User: A leucine on one strand of molybdenum-pterin-binding protein 2 marks a site where hydrophobic side chains lie beside an acidic cluster. How does my 83-residue minibinder meet it?

Target: MTIQSINVRNQFRGTIKEIIEGPVLSEVDVTTPSGIVTSVITTRSVRELDLKPGREVIAFVKSTEVSIATL

Starting binder: SSSKAFRKKFIMIANKVVEKTKKELKKIPKGGITKEKARATFRRKFEEFLKNNPELGVSPEMIEKIYANEENLVDIIYDEVTS

Co-folded model of the target and the binder:
């Protein structure tokens, strides 16, 4: 599934593993085939998107936010 | 570390510093708030947080994680105080 309204190349389909909620900010961990993808977003967004452990989601990141390192 | 306890502490600290930063920026009329000012205020409030809470024993790794997330946190702050 691809989000039609967003032109973002780096998309990771997965399932929410855990949400660490704070009053303003929350951390959402998503299990994907490539590993755990972590996002720090507003708690308002968590509630507006009805994010919960077990929910299927797409994590995405702007290309300018991807870092490369050698092994 | 990426342990659950470490991640919970990160979220707690990030929330406290974000709230203090937003509170300080709201003293400025909205037209006077720039992203550069939000970033500078965030850094100042984080340094104040460290100075005022020495008993938390905030590790260098935690400090590094806060700064690694600086741009994201500053973007959130800026959007909220200028919206």
């Amino acid at each position: 599934m691809t989000i039609q309204s967003i032109n973002v190349r780096n998309q990771f389909r997965g399932t929410i593993k855990e949400i660490i909620e704070g009053p303003v900010l929350s951390e959402v961990d998503v299990t994907t085939p490539s590993g755990i993808v972590t996002s720090v977003i507003t708690t308002r967004s968590v509630r507006e998107l009805d994010l919960k452990p077990g929910r299927e989601v797409i994590a995405f990141v702007k290309s300018t936010e991807v870092s490369i390192a050698t092994l | 570390s990426s342990s659950k306890a470490f991640r919970k502490k990160f979220i707690m600290i990030a929330n406290k510093v974000v709230e203090k930063t937003k509170k300080e920026l709201k003293k400025i009329p909205k037209g006077g708030i720039t992203k550069e000012k939000a970033r500078a205020t965030f850094r100042r409030k984080f340094e104040e947080f460290l100075k005022n809470n020495p008993e938390l024993g905030v590790s260098p790794e935690m400090i590094e994680k806060i700064y690694a997330n600086e741009e994201n946190l500053v973007d959130i702050i800026y959007d909220e105080v200028t919206s």

Model: Every structure and binding effect here is computed, and however believable, none is measured. Binder V18 on helix 1, with L73 and I76 on helix 3, surrounds that leucine, target L25. On helix 1, R7 forms salt bridges with target E18, E27 and D29, I11 rests against target I20, S26 and E27, and N15 hydrogen-bonds to the backbone of target V24 and L25. Binder N72 bonds to the backbone of target V40. This design is the first template, the running best on which each variant is built.

User: With the binder changes R7->L/I11->V/K22->E, would you expect stronger or weaker binding?

Model: Much weaker, by prediction, with no reliable pose. Leucine cannot replace R7's salt bridges, and valine offers less surface where I11 meets the target strands. Binder K22 has no lasting contact to lose, so the other two changes are likelier causes.

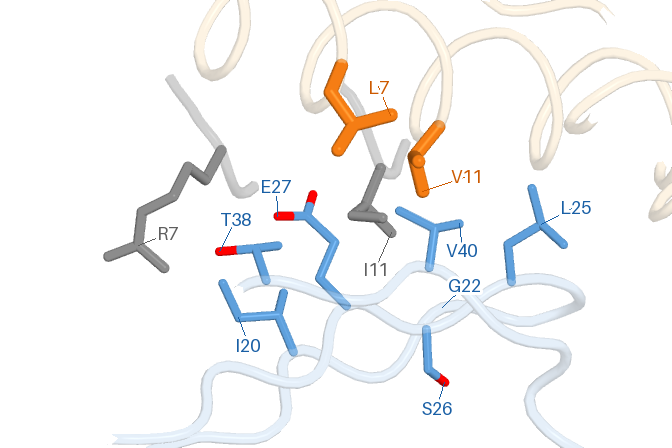
I11->V and R7->L near target I20, S26 and E27, with old side chains gray, new ones orange and target residues blue. In every panel, a dashed line is a polar contact in that particular model; only those that persist from model to model count as bonds in the text.

User: Is I11->Y/V18->Y/N69->L a help, a hindrance or neither?

Model: A large predicted hindrance, leaving the binder without a convincing placement. Binder I11 and V18 lie directly against the target strands, while N69 only grazes target V40. Two bulky tyrosines may hold helix 1 away from a surface that suits compact side chains.

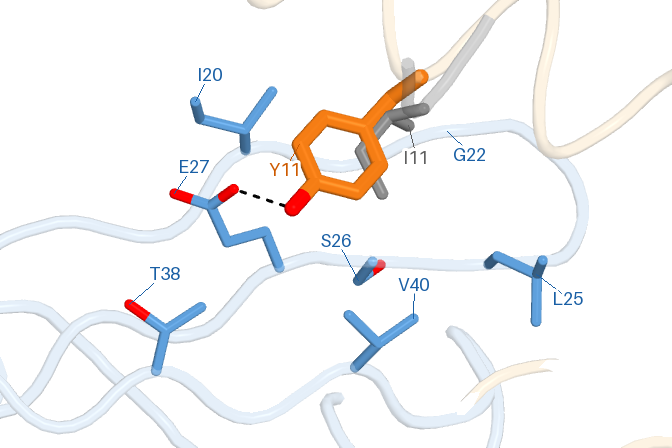
I11->Y beside target I20, S26 and E27.

User: Would the binder do better or worse after R7->E/K8->R/L73->Y?

Model: Worse, the prediction says, and the pose becomes uncertain. Glutamate at binder position 7 would face three target acids, probably turning attraction into repulsion. The other changes alter K8, which lies on target I20, and L73, on target L25, so they may contribute.

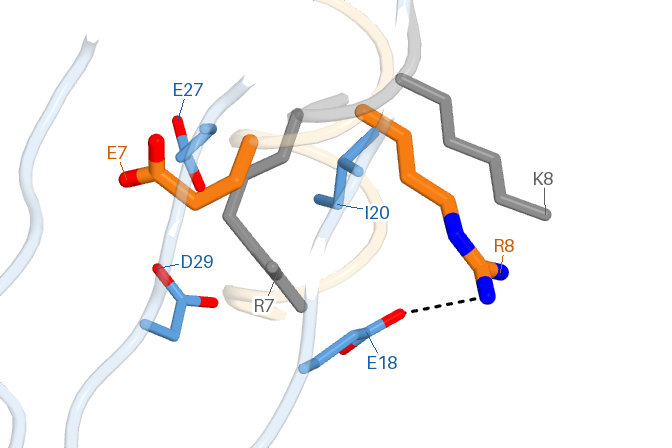
R7->E and K8->R beside target E18, I20, E27 and D29.

User: Verdict on R7->N/A14->R/N72->Y/L73->P?

Model: Predicted to be highly detrimental, with no dependable pose. Asparagine lacks R7's charge and reach, and a long arginine replaces the small A14 near target L25. On helix 3, tyrosine may forfeit N72's backbone bond, and proline could distort the helix itself.

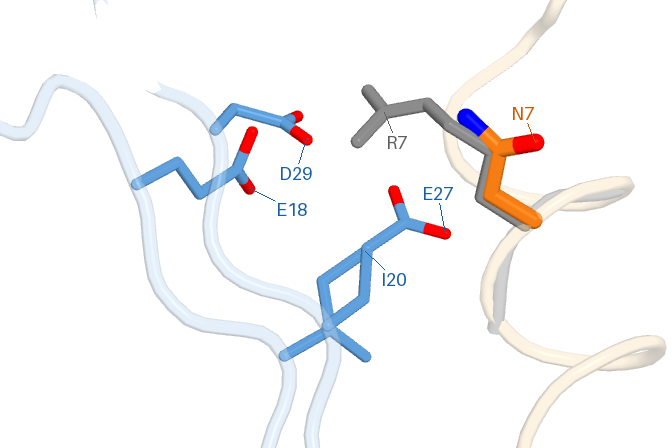
R7->N, overlaid on the template's pose, near target E18, E27 and D29.

User: What happens to binding with K4->R/R7->Y/I11->F/E19->F?

Model: It is expected to weaken sharply, and no clear complex emerges. Arginine preserves the charge that pairs K4 with target E18, but tyrosine removes R7's. Phenylalanines replacing I11 and E19, the latter against target V24, may also crowd the interface.

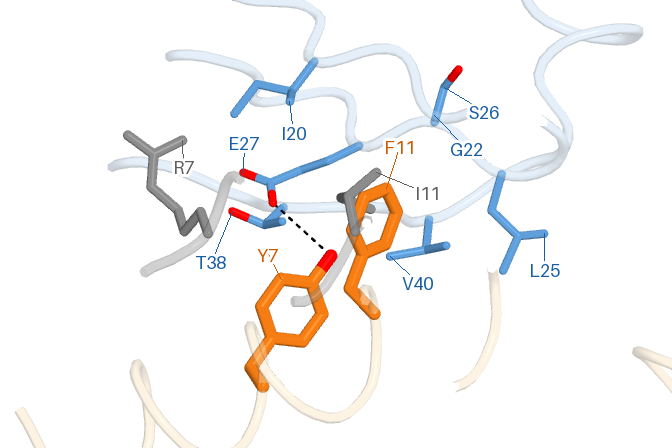
I11->F and R7->Y near target I20, S26 and E27.

User: Would you call the binder stronger or weaker with K4->L/N15->S/K26->R/E61->K?

Model: Stronger, as modelled, and this variant becomes the template. Binder S15 keeps N15's hydrogen bond to the backbone of target L25, loses the one to V24, and nestles against target P23 and V24. Binder I11 trades target I20 for L25, so the shorter serine may let the helix settle differently. Binder K8 also eases off target I20, and R7 off target E27, though its salt bridges hold.

Binder L4 gives up K4's salt bridge with target E18, which therefore looks dispensable. Binder positions 26 and 61 make no steady contact, and no single change can take the credit.

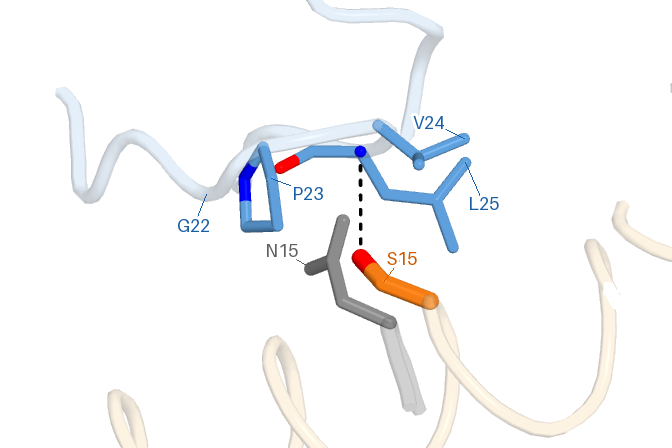
N15->S beside target G22, P23, V24 and L25.

User: Does R7->M/F10->W/E19->R help, hinder or do neither?

Model: It hinders greatly in the prediction, which finds no trustworthy pose. Methionine might mimic R7's contact with target I20, but cannot pair with the acids. Tryptophan adds bulk where F10 meets target V40, and arginine reverses the binder's charge beside target V24.

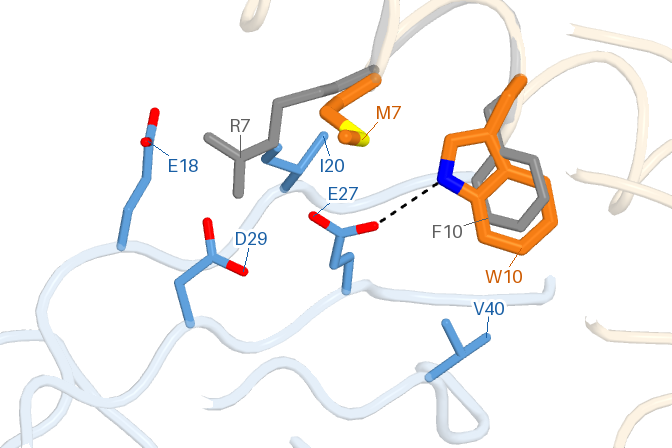
R7->M and F10->W near target E18, E27, D29 and V40.

User: Better or worse after F10->Y/E71->L/N72->V?

Model: Far worse, as computed. Binder V72 touches target V40, but its side chain cannot make N72's hydrogen bond. Binder Y10 only skims target E27 and V40, where F10 sits firmly on the valine, and binder L73 loses target L25. Binder position 71 brushes target E65 either way. The missing bond and looser packing plausibly share the blame.

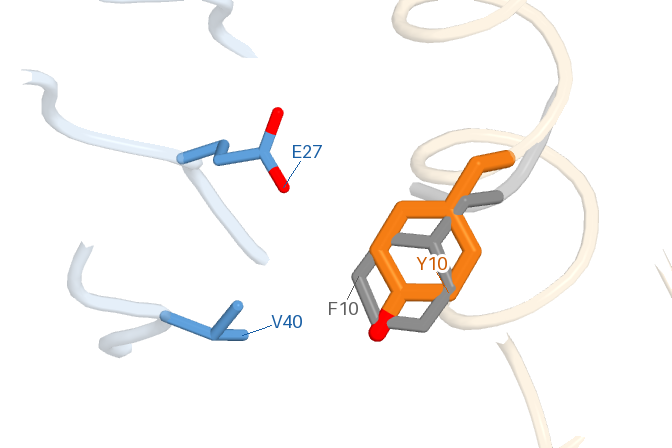
F10->Y beside target E27 and V40.

User: Your verdict on R7->L/E19->V/N72->M?

Model: Strongly detrimental by prediction, with the placement unresolved. Hydrophobic side chains replace both R7's salt bridges and N72's backbone bond, which could leave polar target groups covered but unpartnered. Any benefit from a valine beside target V24 does not compensate.

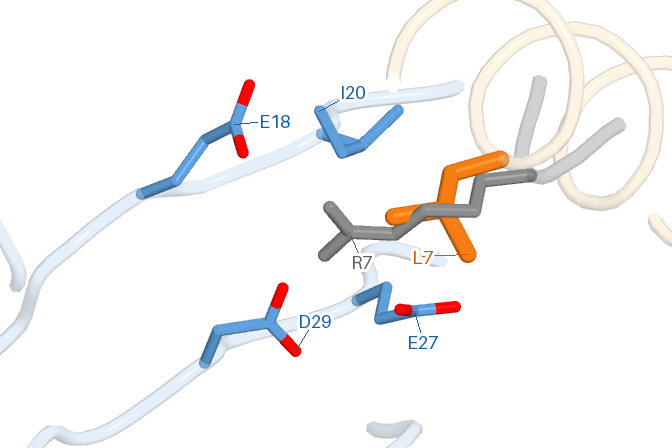
R7->L facing target E18, I20, E27 and D29.

User: What happens if we go with R7->N/F10->L/I11->Y/E19->F?

Model: Predicted binding gets much weaker, and no pose is credible. The binder again loses R7's charge and gains a ring at position 11, while its contacts with target V40 and V24 are altered too. With so much of helix 1 changed, the causes cannot be separated.

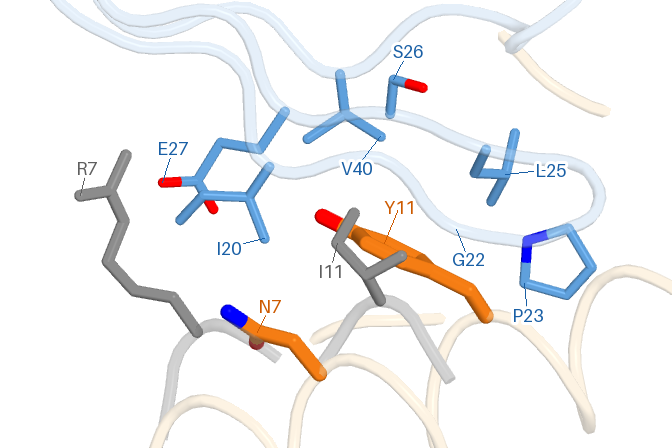
I11->Y and R7->N near target I20, L25, S26 and E27.

User: If K8->L/M12->V/A14->W/S15->I were made, would the binder be stronger or weaker?

Model: Far weaker is the expectation, without a settled pose. Isoleucine has no hydroxyl to offer the backbone of target L25, and tryptophan probably needs more room than A14 has beside that leucine. Binder K8 and M12 make little or no contact in the template, so they are lesser suspects.

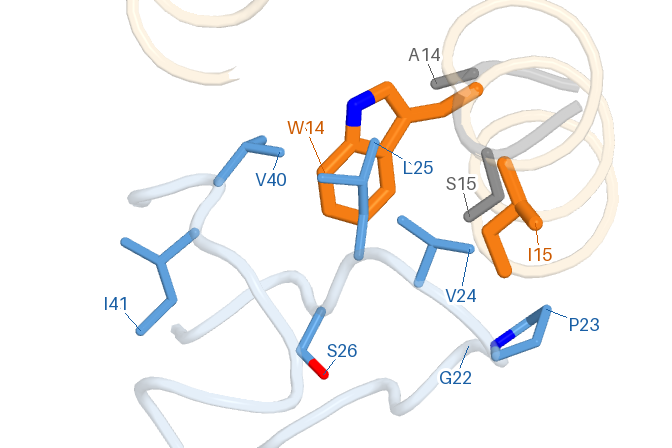
S15->I and A14->W, overlaid on the template's pose, near target P23, V24 and L25.

User: Would S2->L/E19->G/I28->L/N72->H be a help, a hindrance or neither?

Model: A predicted help, and all four changes enter the template. Binder H72 keeps the bond to the backbone of target V40, since histidine, like asparagine, can donate or accept a hydrogen bond. Binder G19 largely withdraws from target V24, while V18 moves against it and S15 gains a bond to its backbone. Removing the glutamate may let that loop sit closer, though no change is isolated.

Binder I11 returns from target L25 to I20, binder F10 leaves target V40, and binder K65 loses a salt bridge with target E27. The binder's loop positions 2 and 28 stay out of steady contact.

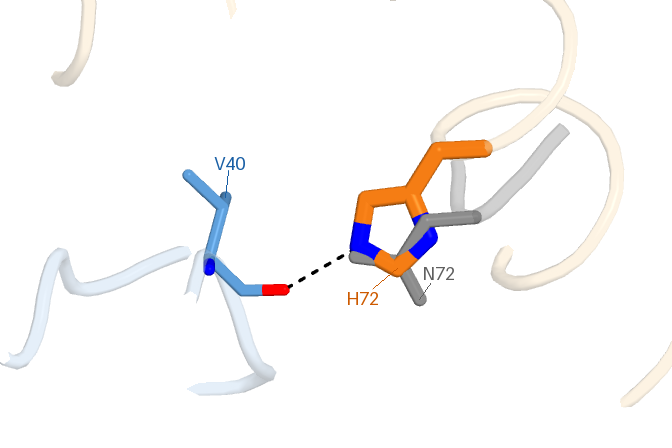
N72->H beside target V40.

User: Does it bind better or worse after K22->M/G32->A/T34->S?

Model: Better, according to the prediction, so this becomes the template. Binder M22 only brushes target V24, as K22 does, and the two loop changes make no lasting contact. Elsewhere, binder I11 gains target V40 and binder E80 settles against target T42. The changed residues' own contacts do not explain the gain.

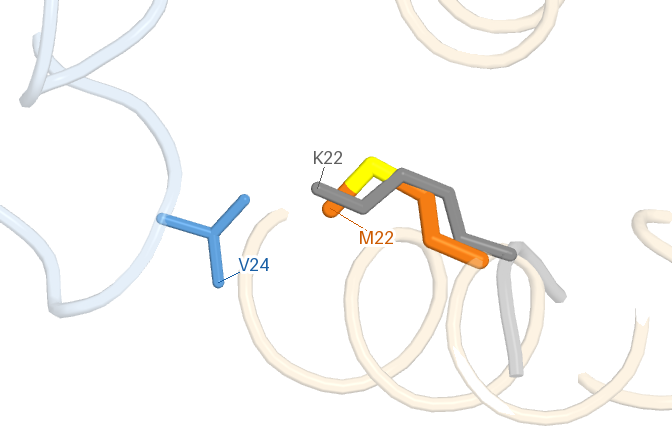
K22->M near target V24.

User: Verdict on R7->M/I11->L/S15->L?

Model: Severely detrimental as modelled, with no reliable docking. The variant removes R7's charge and the hydroxyl of S15, which bonds to the backbone of target V24 and L25. Leucine also branches differently from I11 and may fit less well among target I20, S26, E27 and V40.

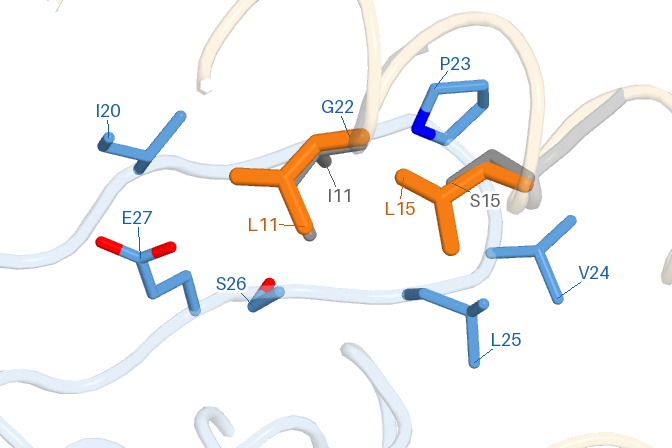
I11->L and S15->L, overlaid on the template's pose, near target I20, V24, L25 and E27.

User: What does L4->W/G19->F/H72->S/E80->K do to binding?

Model: Computed binding falls steeply. Binder S72 loses the bond to target V40, probably for lack of reach. Binder K80 loses E80's salt bridge with target R44 and most of its contact with T42. Binder I11 leaves target I20 and V40, binder V18 leaves target L25, and F19 gains no more hold on target V24 than glycine has.

Binder W4 stays on target I20 and adds a hydrogen bond to target E18, and binder K8 bonds to the backbone of target E21. These additions apparently cannot repay the losses.

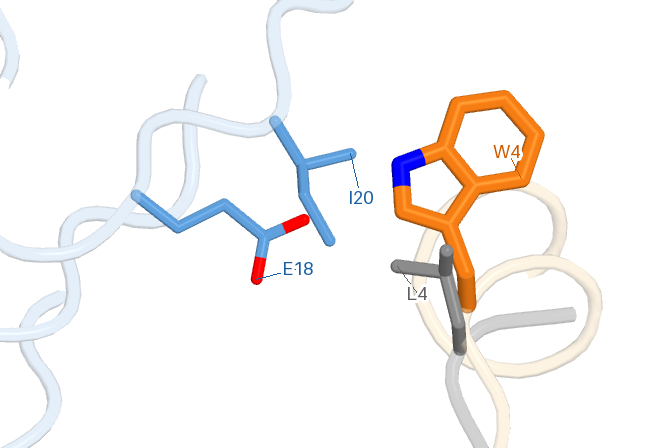
L4->W beside target E18 and I20.

User: Stronger or weaker with T21->A/K61->E/I66->V?

Model: Neither; predicted binding is comparable, and the template stays. None of these binder positions holds a target contact before or after, which fits the lack of effect.

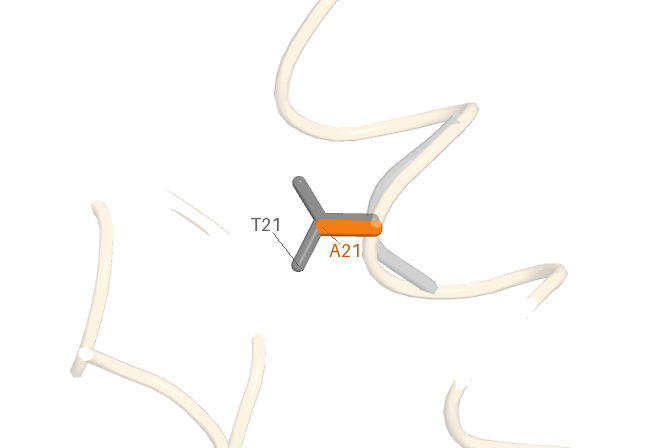
T21->A, with no target residue close enough to draw.

User: Which design is best overall, and what does this target want?

Model: The best carries K4->L/N15->S/K26->R/E61->K, S2->L/E19->G/I28->L/N72->H and K22->M/G32->A/T34->S. It is predicted to bind far better than the start, with a confidently modelled interface.

Final binder: SLSLAFRKKFIMIASKVVGKTMKELRKLPKGAISKEKARATFRRKFEEFLKNNPELGVSPKMIEKIYANEEHLVDIIYDEVTS

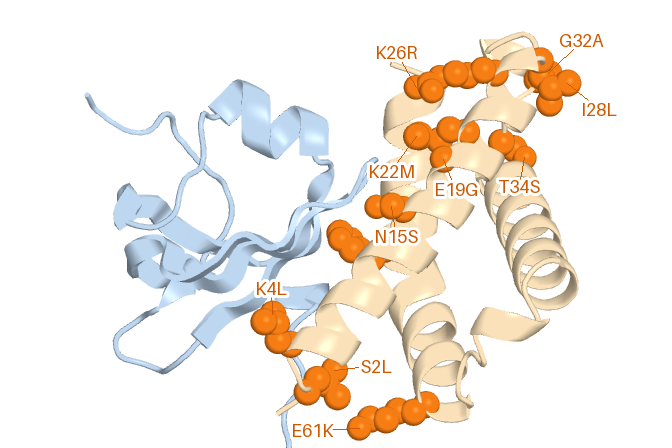
The final complex, with the target pale blue, the binder pale orange and side chains that differ from the start as orange spheres.

The predictions favor arginine at binder position 7, long enough to lie across target I20 and pair with target E18, E27 and D29. Every variant replacing it loses a reliable pose, although it is never changed alone. They also favor polar side chains that reach the target's backbone: a small serine at 15 for target V24 and L25, and histidine or asparagine at 72 for target V40.

Around these, they favor moderately sized aliphatic residues, with binder I11 against target I20, S26, E27 and V40, and binder V18 and I76 on target L25. At the edges, binder L4 and K8 cover target I20, binder M12 meets target P23, and binder E80 pairs with target R44.

Judging from changes made in groups, the predictions disfavor losing the positive charge at binder position 7, aromatic rings at 11 or 18, bulk at 14, hydrophobic residues at 15 or 72, and a positive charge at 80.